Let us begin with an 84-residue helical minibinder, modelled against its target, a phosphoglycerate mutase family protein from Roseobacteraceae.

The starting design: DKELEKFLSRLLDIFKDKKDPEDAIDDFIEVLNSYLKKEGLESAQKKLTRKFKEKADELYKDFKKNPEEVLEKIAEALEKAAKQ

The target: MKRLILMRHAKSDWPGPETDDHERTLNERGKSNAASLGIWLKEKDLRPDTVLCSTATRTRDTLALLKLEDQPDINFVKDLYLADAEKILATLQTADGDTVLLLGHNPGIADMAEQIVKTPPNRDGMHHYPTGATIAITFDVENWTDIDWHLGKVTHIVVPRDLPKPN

Predicted complex (target, then binder):
């Protein structure tokens, strides 16, 4: 059995006139939401042993604020920056470990969430996969190379709006 | 163009379904930059982001009122950027 935790980065600042999109940072709400998502992962016993994270600053900052325990193997992957769903799947198929956290961007991550599962989630607030949206998905496979479209089963769903504020 | 049509369809869904303008604008920026990257137009990202950010509140209101007209203007701006 393999588990994917599919997370869109937390809420970002508006881009400045000279700020490259890749270097956009989180705003204060995004930082607060990322901390709350980290607490939620611990409460649900969702403990990644491997991380596949886009190279963008906003995904890196989200990851840091999750405060993950157990020292997962962290990989920053340039191909996940603004990747479409096909690229996300191909990247995930190269993963090691049993529980993978993948941090990415819309619209590819929303498309991935819809297409990789057997039954797309039907929950208020998950529409268009808002910032910080997270689903946990299990696959009844032995290797990540065996995952394919429509094989995943959703086990957990959260959006930051549903979480208590950290203070 | 199929990629442009996909992009415009996503914009319609973002502004139709999002009640929070700040969330809608966040999605708009990320979806725009993803489209520009896919079309080989990354050099236009800063210029187009600035243009649409300056009109963000107006775009949000106009999208609620007359979405087809706004989508047409966005498509024209993207086609102009692709020729440069």
């Amino acid at each position: 059995m393999k588990r994917l935790i599919l997370m869109r980065h937390a809420k970002s600042d508006w881009p400045g006139p000279e700020t490259d999109d890749h270097e956009r940072t989180l705003n204060e709400r995004g930082k607060s939401n990322a901390a709350s998502l980290g607490i939620w992962l611990k409460e649900k016993d969702l403990r990644p042993d491997t991380v596949l994270c886009s190279t963008a600053t906003r995904t890196r900052d989200t990851l840091a604020l999750l405060k993950l325990e157990d020292q997962p193997d962290i990989n920053f992957v340039k191909d996940l920056y603004l990747a479409d769903a096909e690229k996300i799947l191909a990247t995930l198929q190269t993963a090691d470990g049993d529980t993978v956290l993948l941090l990415g961007h819309n619209p590819g991550i929303a498309d991935m969430a819809e297409q990789i599962v057997k039954t797309p989630p039907n929950r208020d607030g998950m529409h268009h996969y808002p910032t910080g949206a997270t689903i946990a998905i299990t696959f009844d496979v032995e290797n990540w190379t065996d995952i394919d479209w429509h094989l995943g089963k959703v086990t957990h769903i959260v959006v930051p709006r549903d979480l208590p504020k950290p203070n | 163009d199929k990629e442009l049509e996909k992009f415009l369809s996503r914009l319609l869904d973002i502004f139709k379904d999002k009640k929070d303008p700040e969330d809608a604008i966040d999605d708009f920026i990320e979806v725009l930059n993803s489209y520009l990257k896919k079309e080989g137009l990354e050099s236009a990202q800063k210029k187009l982001t600035r243009k649409f950010k300056e009109k963000a509140d107006e775009l949000y209101k106009d999208f609620k009122k007359n979405p087809e007209e706004v989508l047409e203007k966005i498509a024209e701006a993207l086609e102009k950027a692709a020729k440069q």

Every structure and outcome here reflects how a prediction model sees the interface, and none comes from a laboratory measurement.

The binder lays its second helix across a site made mostly of loops. From that helix, Glu30 reaches into a cluster of target arginines and histidines, while Ser34 and Lys37 meet a more hydrophobic patch around the target's Leu82. On one flank, the first helix touches the target's Pro107, Asp111, His127 and His128. On the other, the third helix follows the target loop running from Trp14 to Asp20.

## Design 1: S34G

We start at the binder's Ser34, which rests against the target's Leu82 and Pro107, and remove its side chain. The replacement is predicted to destabilize the complex. Glycine scarcely reaches either residue, and it also tends to loosen a helix, so both effects may contribute. The starting sequence remains our working design, the one we build on and compare against.

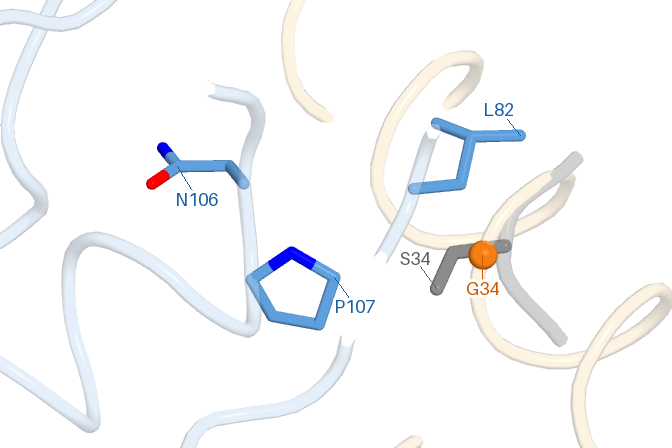
S34G beside the target's Leu82, Asn106 and Pro107, with the old side chain in gray, the new in orange and target residues in blue. Here and below, any dashes link polar atoms that lie close in one sampled model; the text goes by what most predictions agree on, which may be fewer bonds.

## Design 2: S34V

Now the same serine becomes valine, offering Leu82 and Pro107 a small hydrophobic group. This too is predicted to destabilize the complex. Valine touches both, but nearby the binder's Lys37 loses contact with the target's Tyr81, and its Lys38 loses a salt bridge to the target's Asp84. A side chain that branches so close to the backbone may sit awkwardly here.

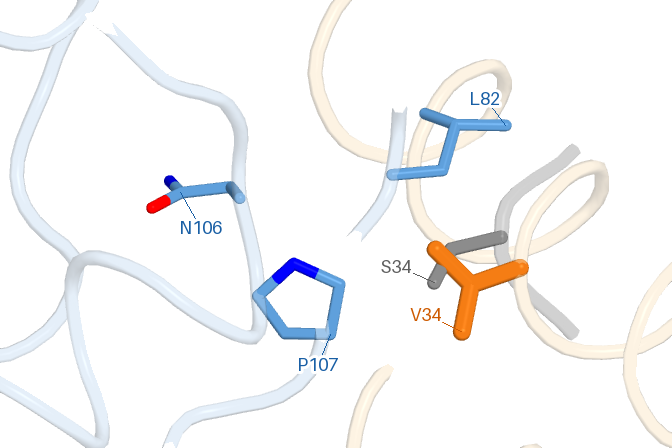
S34V with the target's Leu82, Asn106 and Pro107.

## Design 3: I29Y and E30S

Here two neighbors in the second helix change. Ile29 lies against the target's Trp14. Glu30 forms salt bridges with the target's Arg8 and Arg58, and hydrogen bonds with His9, His105 and the backbone of Asn106. Together, the replacements are predicted to destabilize the complex.

Tyr29 keeps Trp14 and adds the target's Pro15, but Ser30 only leans on Asn106. Losing the glutamate's network is the likelier cause, though this design cannot separate the two changes.

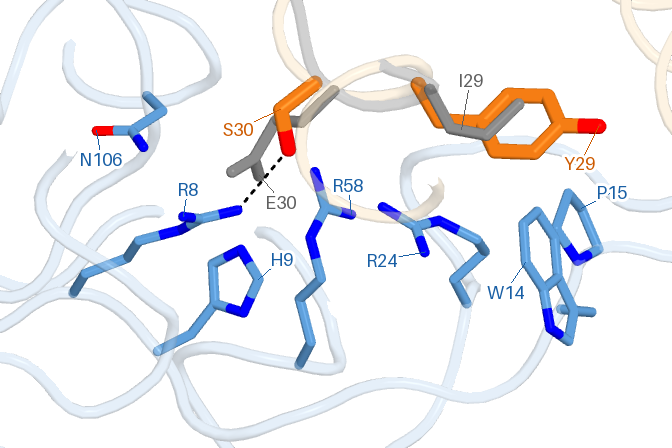
I29Y and E30S among target residues including Arg8, His9, Trp14, Pro15, Arg58 and Asn106.

## Design 4: K37R

Farther along that helix, Lys37 lies against the target's Tyr81 and Leu82, and we exchange it for another positive residue. The prediction is a destabilized complex. Arginine keeps both contacts and adds a hydrogen bond to the Tyr81 backbone, but the binder's Glu30 and Lys46 lose their bonds to the target backbone. Perhaps accommodating the larger group shifts the binder slightly.

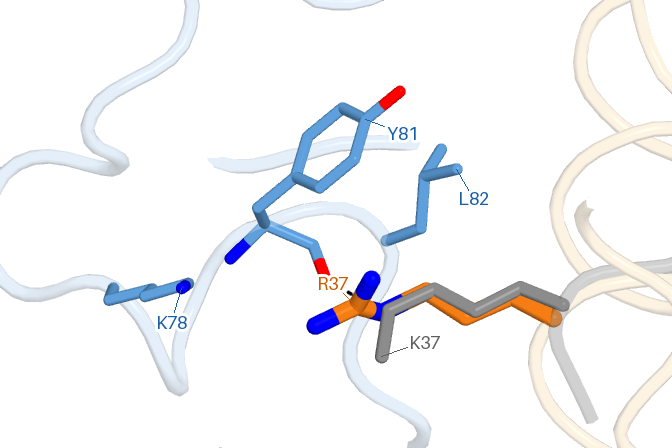
K37R near the target's Lys78, Tyr81 and Leu82.

## Design 5: I25W

Ile25, in the second helix, has no steady contact with the target. What happens if it becomes tryptophan? Predicted stability stays about the same. The new ring reaches the target's Trp14, while contacts with the target's His128 and Leu82 loosen elsewhere, so gain and loss may cancel. We keep isoleucine.

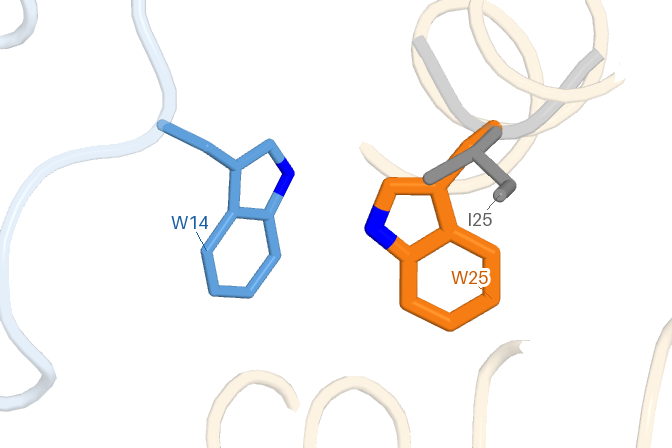
I25W beside the target's Trp14.

## Design 6: R10L and E30N

In the first helix, Arg10 touches the target's Pro107 and pairs with its Asp111. It becomes leucine, while Glu30, in the arginine and histidine cluster, becomes asparagine. The pair is predicted to destabilize the complex.

Leu10 finds no steady partner. Asn30 hydrogen bonds to the target's Arg24, Arg58 and Asn106 backbone, but carries no charge. Both positions give up salt bridges, and either loss could be responsible.

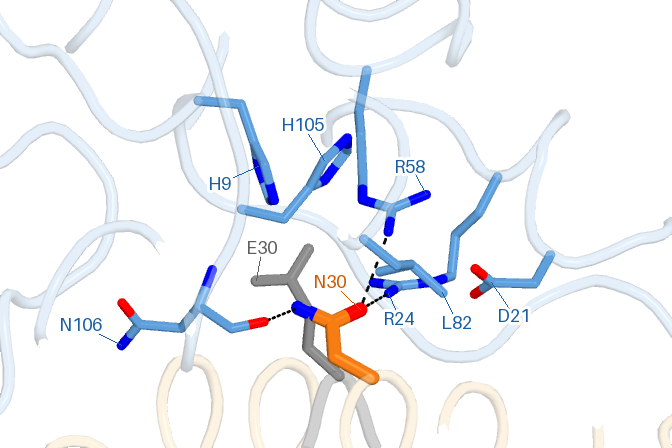
E30N among target residues including His9, Arg24, Arg58, His105 and Asn106.

## Design 7: S34F and K53Y

Next come two aromatic replacements: phenylalanine for Ser34, beside the target's Leu82 and Pro107, and tyrosine for Lys53, which meets the target's Trp14 from the third helix. This combination is predicted to stabilize the complex.

Phe34 spans Leu82 and Pro107 and extends to the target's Asp84, while Tyr53 stays on Trp14. A broad ring plausibly covers the Leu82 patch more fully than serine does, but we cannot divide the credit from this design alone. Both replacements enter the working design.

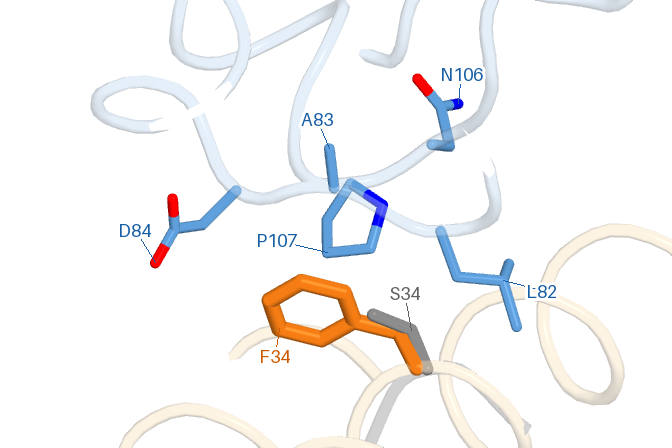
S34F with the target's Leu82, Ala83, Asp84, Asn106 and Pro107.

## Design 8: E30N

On this new background, Glu30 alone becomes asparagine. Recall that it pairs with the target's Arg8 and Arg58 and bonds to His9 and His105. The change is predicted to destabilize the complex severely.

Asn30 makes hydrogen bonds to the target's Arg24 and Arg58, but the glutamate's salt bridges and histidine contacts are gone. With the replacement isolated, we can infer that this pocket favors negative charge, glutamate's longer reach, or both.

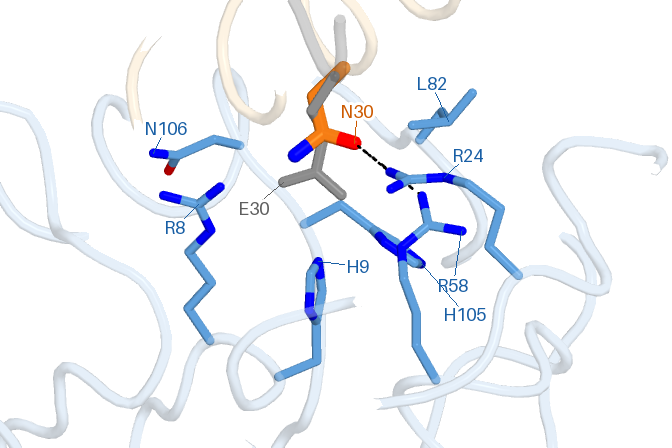
E30N with target residues including Arg8, His9, Arg24, Arg58 and His105.

## Design 9: Y53L

Over in the third helix, Tyr53 rests on the target's Trp14, and we make it leucine. The complex is predicted to be about as stable as before. Leucine lies against the same tryptophan, which suggests that this contact does not require an aromatic partner. Tyrosine stays in the working design.

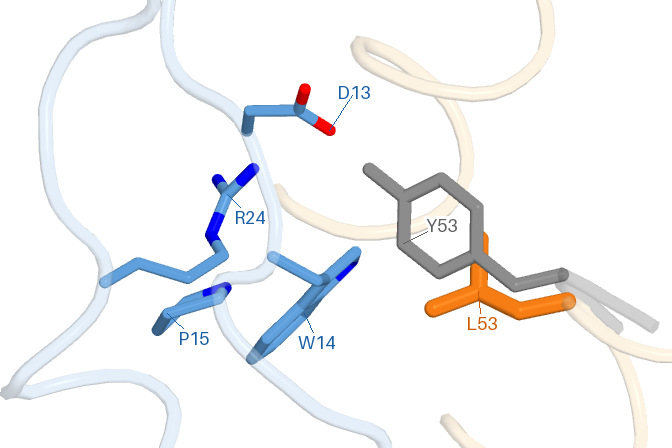
Y53L near the target's Asp13, Trp14, Pro15 and Arg24.

## Design 10: K19R and E30R

Two binder residues now become arginine: Lys19, in a loop with no steady target contact, and Glu30, the partner of the target's Arg8 and Arg58. Strong destabilization of the complex is predicted.

Arg19 touches the target's His128. Arg30 finds a salt bridge with the target's Asp21, but brings its positive charge close to the target's Arg24 and Arg58. Repulsion, on top of the lost glutamate network, is the probable explanation, although a contribution from K19R cannot be excluded.

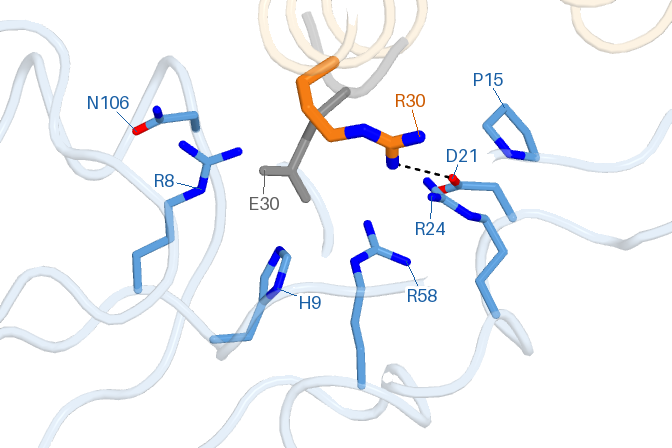
E30R among target residues including Arg8, Asp21, Arg24 and Arg58.

## Design 11: Y53F

We return to the binder's Tyr53, on the target's Trp14, and remove only its hydroxyl group. That leaves predicted stability essentially unchanged. Phenylalanine contacts both Trp14 and the neighboring Pro15, so the hydroxyl appears dispensable. The working design stays as it is.

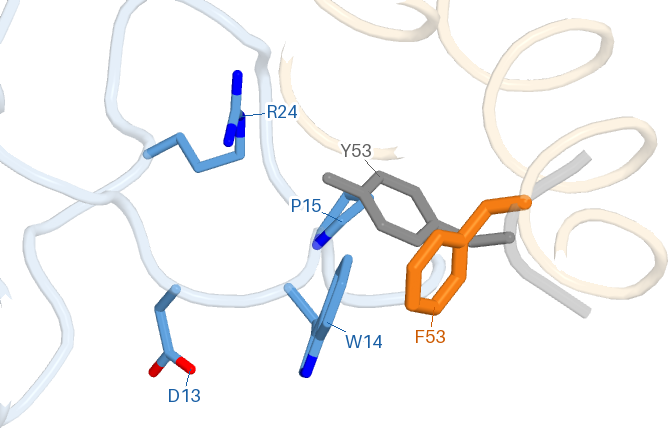
Y53F beside the target's Trp14 and Pro15.

## Design 12: Y53R

Suppose that same tyrosine on the target's Trp14 becomes a charged residue, arginine. Again, the prediction shows little change in stability, and we retain tyrosine. Arginine also lies against the tryptophan. It seems that quite different side chains can supply enough surface here.

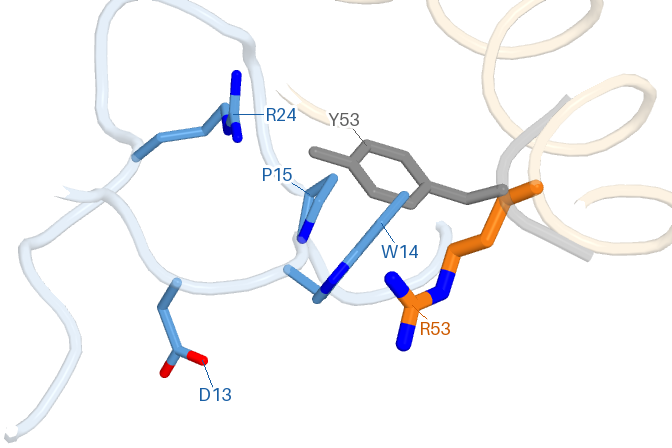
Y53R with the target's Asp13, Trp14, Pro15 and Arg24.

## Design 13: F34L

The binder's Phe34 covers the target's Leu82, Asp84 and Pro107. Replacing it with leucine is predicted to destabilize the complex greatly.

Leu34 keeps Asp84 and Pro107 but loses Leu82, and one turn away, the binder's Glu30 sits less snugly against the target's His9 and His105. Taken with glycine and valine, this suggests that hydrophobicity alone is insufficient, and that the ring's size and flat shape matter.

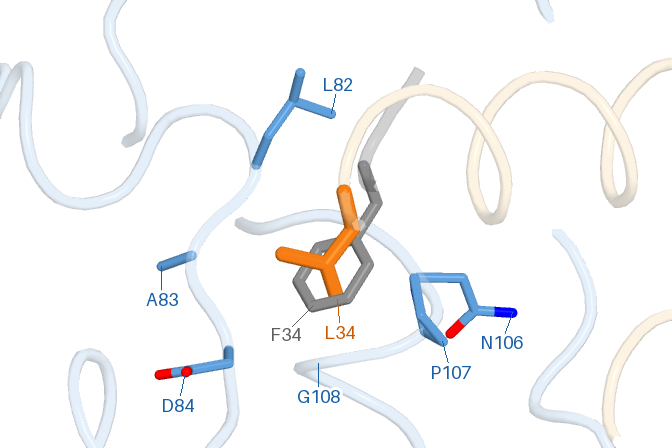
F34L among target residues including Leu82, Asp84 and Pro107.

## Design 14: D23T and A56S

In the working design, Asp23 of the second helix forms salt bridges with the target's Lys11 and Arg29, while Ala56 of the third has no steady target contact. They become threonine and serine, with a roughly neutral predicted effect on the complex.

Neither new residue holds a contact with the target, and neither is carried forward. The lost salt bridges may be worth little, as is common when water competes for charged groups.

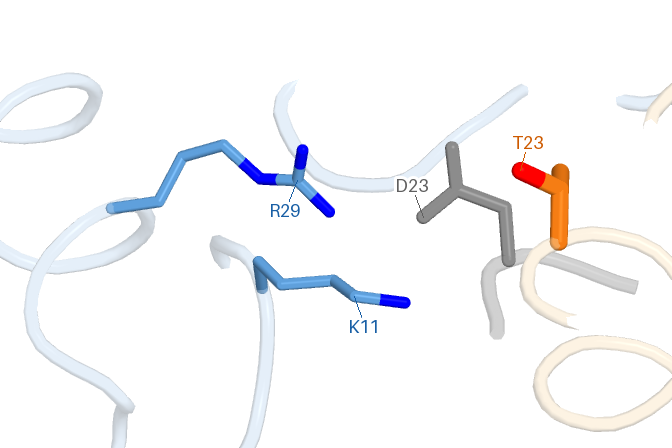
D23T near the target's Lys11 and Arg29.

## Design 15: D26L

One turn along the second helix, Asp26 also pairs with the target's Lys11. We put leucine in its place, and the replacement is predicted to stabilize the complex.

Leu26 nestles against the target's Lys11 and Trp14. Meanwhile, the binder's Glu22 picks up a salt bridge to Lys11 and a hydrogen bond to Trp14. The likely benefit is that nonpolar surface gets covered while the lysine still has an acidic partner. D26L joins the working design.

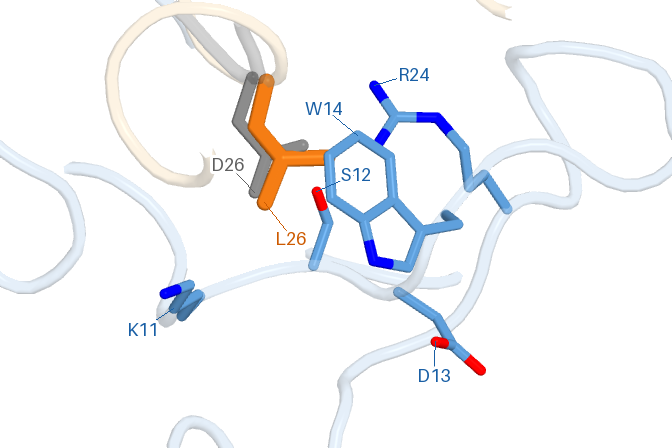
D26L with the target's Lys11, Ser12, Asp13, Trp14 and Arg24.

## Design 16: D13V

In the first helix, the binder's Asp13 leans on the target's His128. With valine there, no appreciable change in stability is predicted. Valine makes the same contact, so the charge seems to matter little, and we keep aspartate.

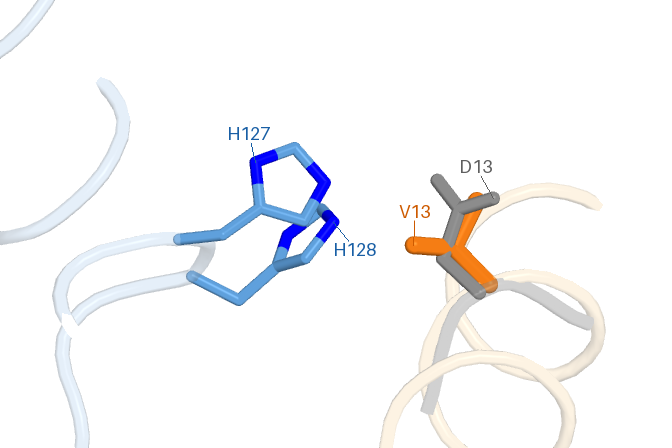
D13V beside the target's His127 and His128.

## What this target wants

The best design overall is design 15, carrying D26L, S34F and K53Y. Together these are predicted to stabilize the complex relative to the start, and the interface is modelled with confidence.

Its sequence: DKELEKFLSRLLDIFKDKKDPEDAILDFIEVLNFYLKKEGLESAQKKLTRKFYEKADELYKDFKKNPEEVLEKIAEALEKAAKQ

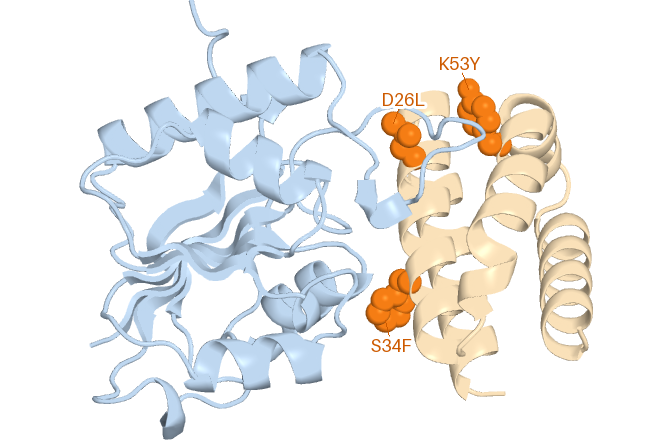
The whole final complex, with the target in pale blue, the binder in pale orange and the side chains from D26L, S34F and K53Y as orange spheres.

The predictions put the weight of this interface on the binder's second helix. At position 30 they favor glutamate, reaching the target's Arg8, Arg58, His9 and His105. At 34 they favor phenylalanine across the target's Leu82, Asp84 and Pro107. At 26 they prefer leucine to aspartate against the target's Lys11 and Trp14, with the binder's Glu22 nearby to pair with the lysine.

The flanks look more forgiving. Binder position 53 does about equally well with tyrosine, phenylalanine, leucine or arginine, and position 13 accepts valine as readily as aspartate.

What the predictions disfavor is a short neutral or a positive residue at 30, a small or aliphatic one at 34, and arginine in place of lysine at 37. The binder they favor keeps an acid in the basic pocket and sets well-fitting hydrophobic side chains one helical turn to either side of it.